An exposed phenylalanine on a target helix marked one edge of the binding site, beside a methionine-rich patch and a pair of glutamates. The target was the CheY-like receiver domain of a Flavobacteriaceae response regulator, and the binder was a 63-residue minibinder. All structures and binding outcomes described here were computed, and none came from an experiment.

Target sequence: MNKILIVEDDHNLGIMIEEMLGFSGYNVMLSRKPLNTNEDIIKHDIKLVLLDKLIYGVDGTDVCAKIRKTAATSKTPVLMMSALSNARENCMKAGASDFISKPFDMADLIAKIEQLLPK

Starting binder: MSAEEKVAAELKEAIKAKLRHGIGAFYPVEFLEKLKRLKRKYGYPLTGEEIRAVARQAMEEVK

The predicted pose of the binder on its target:
Amino acid sequence: MNKILIVEDDHNLGIMIEEMLGFSGYNVMLSRKPLNTNEDIIKHDIKLVLLDKLIYGVDGTDVCAKIRKTAATSKTPVLMMSALSNARENCMKAGASDFISKPFDMADLIAKIEQLLPK
Amino acid sequence: MSAEEKVAAELKEAIKAKLRHGIGAFYPVEFLEKLKRLKRKYGYPLTGEEIRAVARQAMEEVK
């Protein structure tokens, strides 16, 4: 079963996304430590990262760029999310696989995840 | 009912109502606004673990 890593600083939002994806049958792990993301991908064999663009003042595009630069994680799908209206371009330039705007419903999130998860 | 029990009960019913229309109708960010309104109404801020428990109870009850 493919494991999804959620990297989100809003703990209550992260819990709700985690529980709703779990209800939908996904194997999910929640992280509030964006600087540990590469380590977490490798340690837990993460198949997709759901990554907030702004995490405790850390720019998620820097996290995404580091994922792409690390050989062991360079091809891991990264779905970035943001409430910022102009964030998509910066996320895609940093190497994100796709982008989703907040607020999103679970149908949109699951559709994006299904497009990116390995078959 | 205590303030905690009132917040938990209202949150659970709100989640169940959304789930009855299918998981796709659920907006996680709007859930945060509901939590803020319940805190103002009853004066009890649920912890993250209480939120998780309520969400899981709601899911079990609609399965």

Each variant was built on the incumbent, the best design up to that point.

## Variant 1: R56Y/M59V

In binder helix 3, R56 formed a salt bridge with target E19, while M59 lay against target E19, M20 and F23. The paired edit was predicted to be strongly deleterious. No reliable bound arrangement emerged. Lost charge pairing or valine's shorter reach could have been responsible, but their effects were not separated.

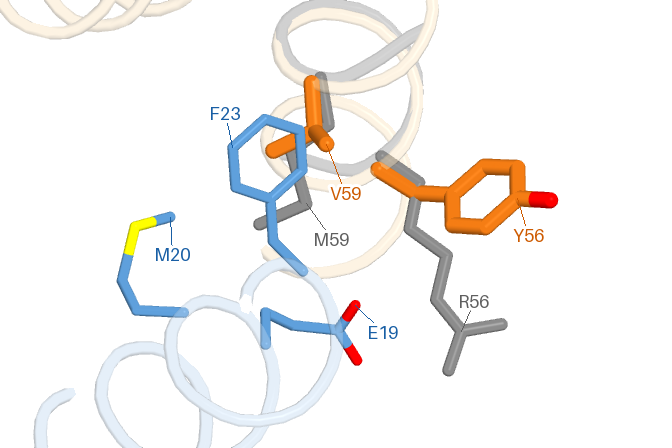
R56Y/M59V overlaid on the incumbent's pose near target E19, M20 and F23, with old side chains gray, new ones orange and target residues blue. Dashes in these pictures mark polar contacts in a single prediction; the text follows the consensus of the predictions, so the two can differ.

## Variant 2: I23Q

Binder loop residue I23 touched target M20, F23 and M106. Predicted affinity was lower with glutamine, and the binder could not be placed with confidence. A polar amide probably suited this nonpolar patch poorly.

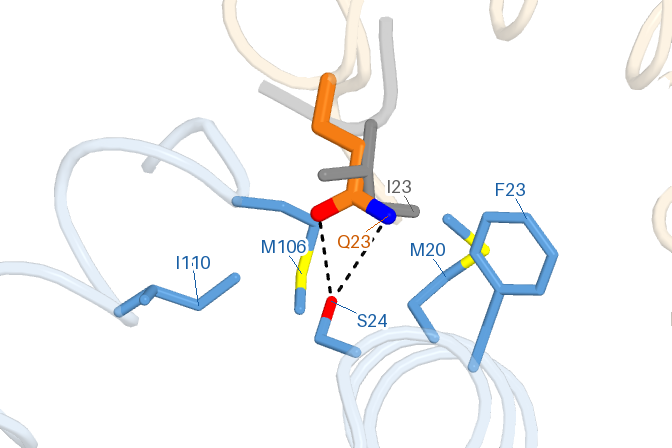
I23Q beside target M20, F23 and M106.

## Variant 3: R56E/M59E

Glutamates replaced binder R56, the charge partner of target E19, and M59, which contacted target E19, M20 and F23. This was a much poorer predicted binder, with no dependable binding mode. Repulsion from E19 was a plausible cause, although neither edit was tested alone.

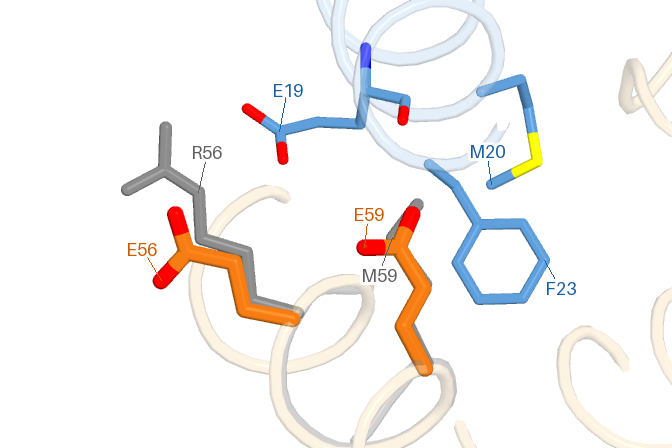
R56E/M59E overlaid on the incumbent's pose near target E19, M20 and F23.

## Variant 4: G24V

G24, in the binder loop, only grazed target D105, M106 and A107. Valine was expected to reduce affinity. It contacted A107 and formed a backbone hydrogen bond with it, so the contacts did not explain the decline. The loop may have depended on glycine's conformational freedom.

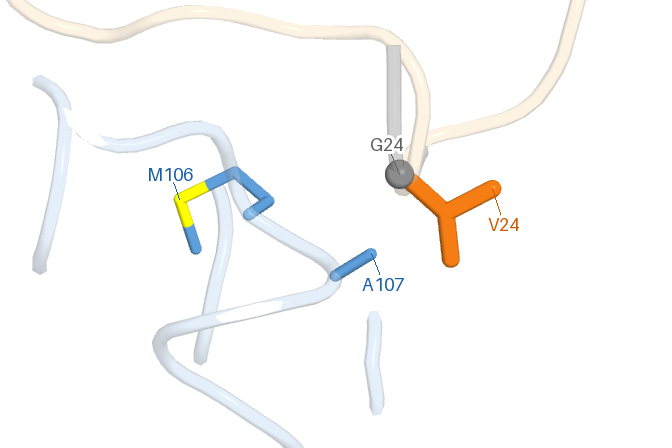
G24V beside target M106 and A107.

## Variant 5: R52V

R52 in binder helix 3 rested against target I15 and E19 and formed salt bridges with E18 and E19. The variant was predicted to bind far more weakly, and its placement was uncertain. A short, uncharged side chain presumably could neither reach this surface nor complement its acidity.

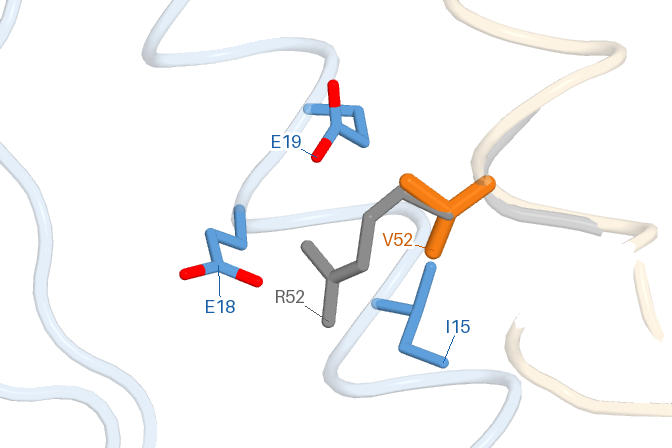
R52V overlaid on the incumbent's pose near target I15, E18 and E19.

## Variant 6: V29F

V29, early in binder helix 2, touched only target L13. The edit was predicted to be beneficial and was carried forward. F29 retained L13 and extended to target K102, P103 and F104, while binder P28 lost contact with F104. The longer side chain probably helped by spanning the gap between the target's helix and its neighbouring loop.

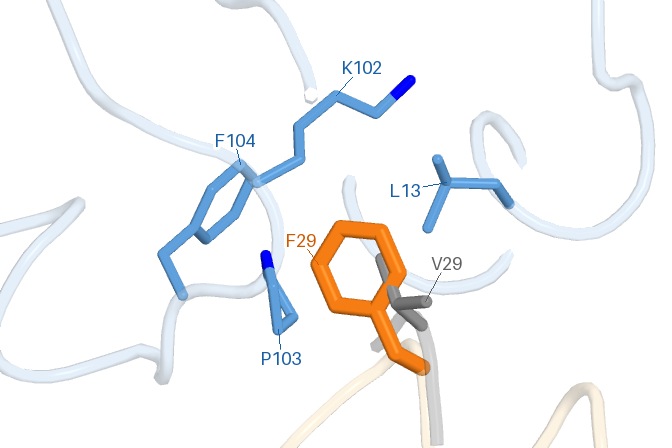
V29F with target L13, K102, P103 and F104.

## Variant 7: F26W

Binder loop residue F26 sat among target M16, M20 and M106, its backbone hydrogen-bonded to that of M106. With tryptophan, predicted affinity was much lower. The hydrogen bond and the M16 and M20 contacts survived, but packing against M106 did not, suggesting that the larger ring fitted poorly among the methionines.

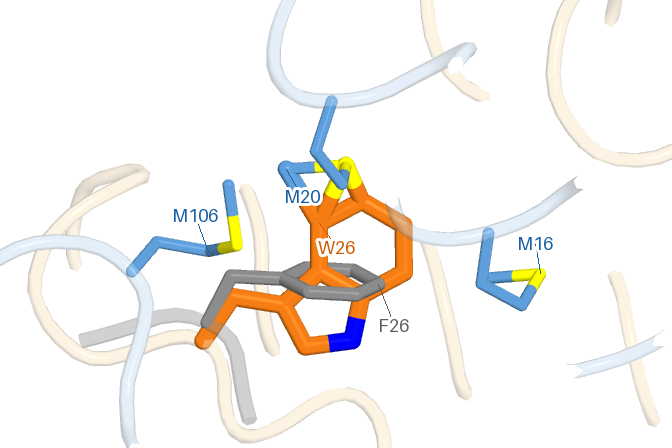
F26W among target M16, M20 and M106.

## Variant 8: M59Y

M59 in binder helix 3 spanned target E19, M20 and F23. Tyrosine was expected to enhance affinity, and this variant became the incumbent. Y59 touched only target F23, which binder R56 now also reached, while binder I23 shifted from target M20 toward M106. Aromatic packing on F23 may have outweighed the lost contacts.

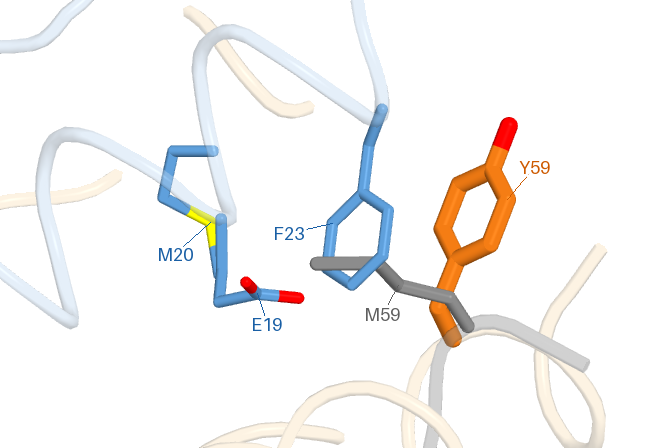
M59Y beside target E19, M20 and F23.

## Variant 9: P28M/L32A

In binder helix 2, P28 contacted target I17 and M106, and L32 contacted target D10, N12 and L13. Together the edits were expected to reduce affinity sharply. M28 added contacts with target L13, M16 and M20, whereas A32 made no persistent contact. Crowding at position 28, a gap at position 32, or both could have accounted for the result.

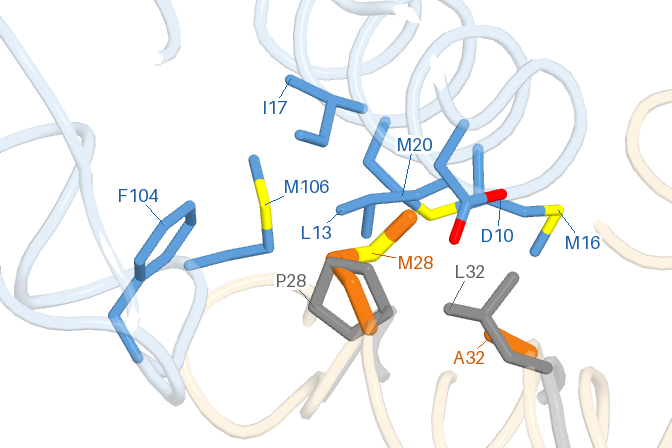
P28M/L32A with target D10, L13, M16, I17, M20 and M106.

## Variant 10: F29Q

Binder F29 lay across target L13, K102, P103 and F104. Glutamine was predicted to be roughly neutral, and F29 stayed. Q29 kept L13 and P103, binder P28 regained target F104, and binder I23 traded target M106 for M20. Reach toward P103 therefore seemed more important than aromatic character.

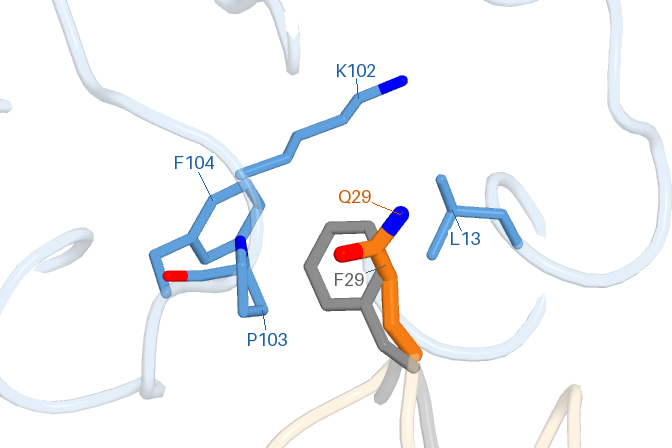
F29Q with target L13, K102, P103 and F104.

## Variant 11: P28I

Isoleucine replaced binder P28, which abutted target I17 and M106. Predicted affinity was essentially unchanged, and the edit was not kept. I28 additionally touched target M16 and M20. Elsewhere, binder Y27 reached target P103, binder I51 reached target M16, and binder Y59 hydrogen-bonded to the backbone of target F23. A compact, branched side chain apparently fitted, but the added contacts brought no clear advantage.

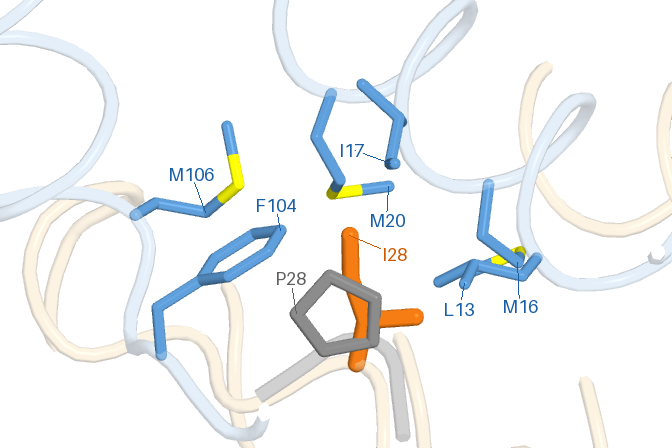
P28I near target M16, I17, M20 and M106.

## Variant 12: I23W

In the incumbent's loop, I23 touched target F23 and M106. Tryptophan was predicted to be highly deleterious. W23 contacted target M20 and F23 but not M106, and binder G24 lost its backbone hydrogen bond to M106, although binder Y27 gained target P103. The bulky ring may have pushed the binder loop out of position.

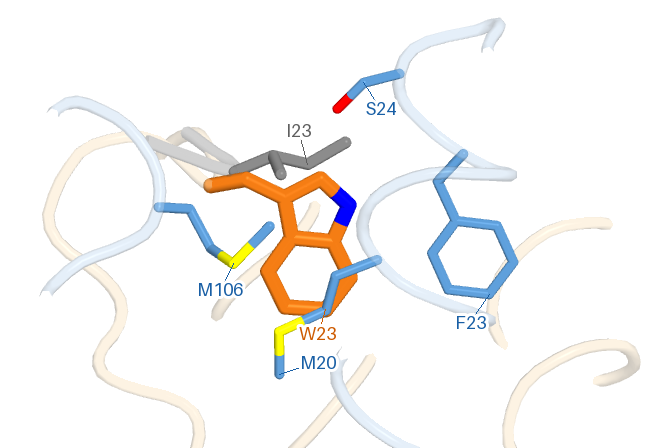
I23W beside target M20, F23, S24 and M106.

## Variant 13: P28M

Binder P28, next to target I17 and M106, was changed to methionine with L32 left intact. The result was a far poorer predicted binder. M28 touched target L13, M16, I17, M20 and M106, and binder Y27 gained target P103. However, binder G24 lost its hydrogen bond to M106, and binder A55 lost contact with target E19. Because isoleucine was tolerated, methionine's length was a likelier cause than the removal of proline. This edit alone could have explained variant 9, leaving the effect of L32A unknown.

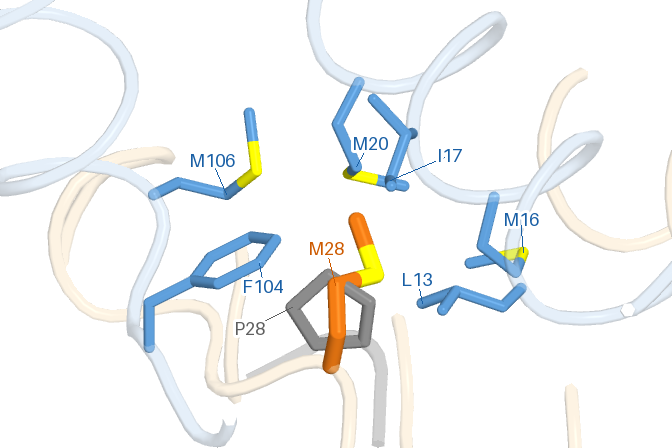
P28M with target L13, M16, I17, M20 and M106.

## Variant 14: Y27N

Y27, the binder loop residue just before helix 2, lay against target F104 and D105. The variant was predicted to bind much more tightly and became the incumbent. N27 touched only D105, binder P28 gained target L13, and binder I23 lost target M106. These contacts did not readily explain so large a gain. Asparagine often caps the start of a helix and may have steadied this junction.

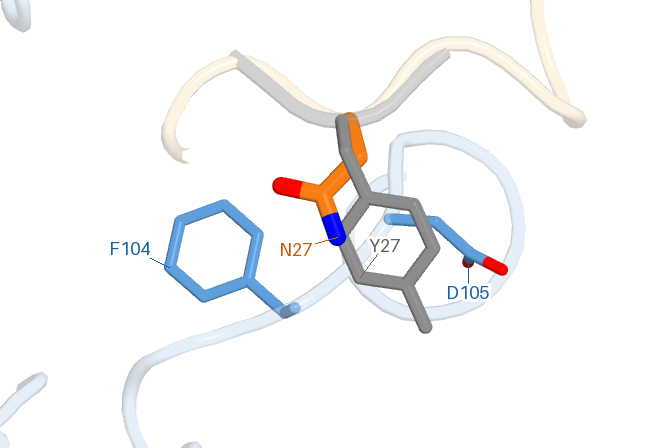
Y27N beside target F104 and D105.

## Variant 15: G24V

G24V was tried on the updated incumbent, in which G24 formed backbone hydrogen bonds with target M106 and A107. Predicted affinity was again lower. V24 leaned on A107 and kept that hydrogen bond but lost the bond to M106, consistent with a loop shape best served by glycine.

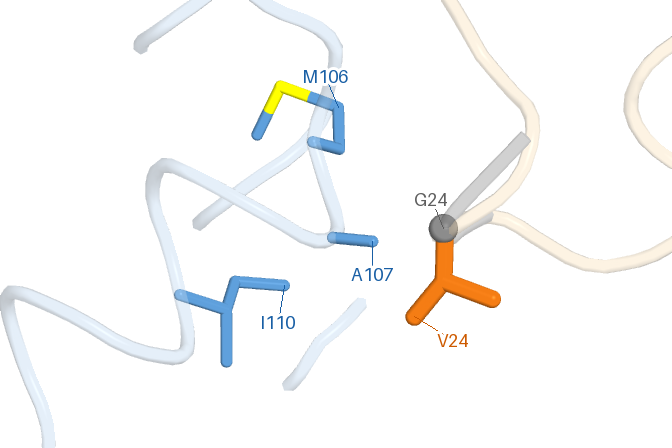
G24V near target M106, A107 and I110.

## Variant 16: F31M/A55L

F31 in binder helix 2 made only marginal contact with target M16, and A55 in helix 3 touched target E19 and F23. The pair gave a better predicted binder and was carried forward. M31 settled against M16, and L55 covered target I15, M16 and E19. Binder L19 gained target M20, while binder L35 lost target N12. Closer nonpolar packing around M16 was a likely reason, though neither edit could be credited individually.

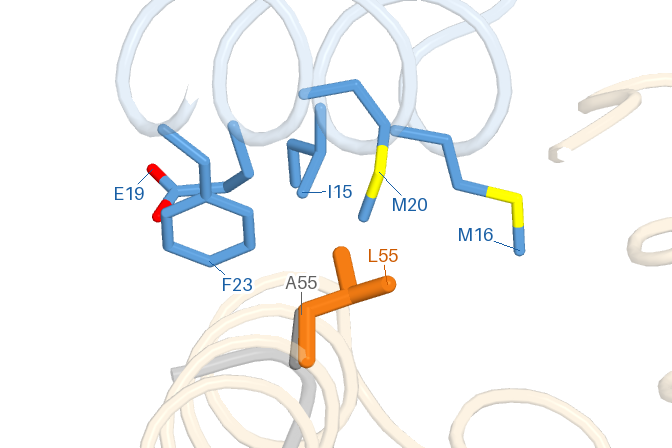
A55L with target I15, M16, E19, M20 and F23.

## Variant 17: L32I

L32 in binder helix 2 now contacted target N12, L13 and M16. The edit was predicted to be about neutral, so leucine remained. I32 touched the same residues, suggesting that this position tolerated either branching pattern.

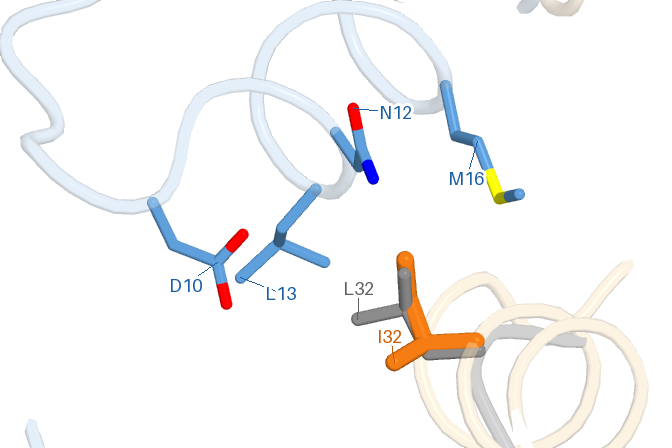
L32I near target D10, N12, L13 and M16.

## Variant 18: R52K

Binder R52 still lay against target I15 and E19, with salt bridges to E18 and E19. The lysine variant was predicted to bind about as tightly and was not adopted. K52 preserved the packing without the salt bridges, and binder L55 gained target F23. Together with R52V, this suggested that length and perhaps positive charge mattered more than specific salt bridges.

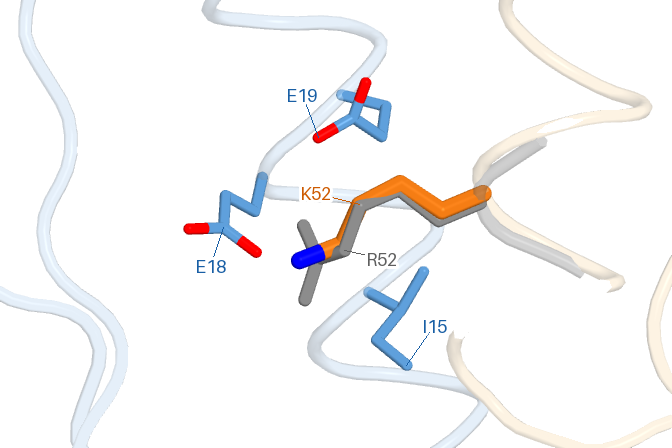
R52K beside target I15, E18 and E19.

## Final design and target preferences

Variant 16 was the best design overall, carrying Y27N/V29F/F31M/A55L/M59Y. Its interface was modelled with confidence, and its predicted affinity was far higher than that of the start.

Final binder: MSAEEKVAAELKEAIKAKLRHGIGAFNPFEMLEKLKRLKRKYGYPLTGEEIRAVLRQAYEEVK

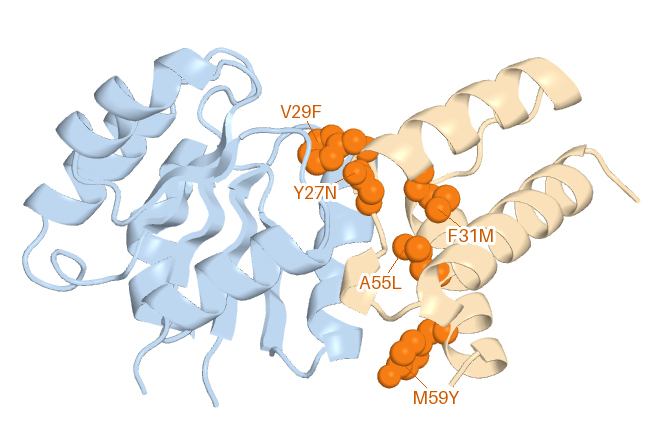
The final complex, with the target pale blue, the binder pale orange and side chains that differ from the start shown as orange spheres.

The predictions favored closely fitted nonpolar side chains over target M16, I17, M20 and M106. On the binder, that meant isoleucine at 23, phenylalanine at 26 and proline or isoleucine at 28. Glycine at 24 and asparagine at 27 were preferred in the loop, whose backbone hydrogen-bonded to target M106 and A107. Binder position 29 favored enough reach to meet target P103, and position 32 accepted leucine or isoleucine. Binder M31 and L55 were favored as a pair around target M16, as were Y59 against target F23 and long, basic side chains at 52 and probably 56, facing the target's glutamates.

The predictions argued against tryptophan at binder position 23 or 26, glutamine at 23, valine at 24 or 52, methionine at 28, and the pairs R56Y/M59V and R56E/M59E.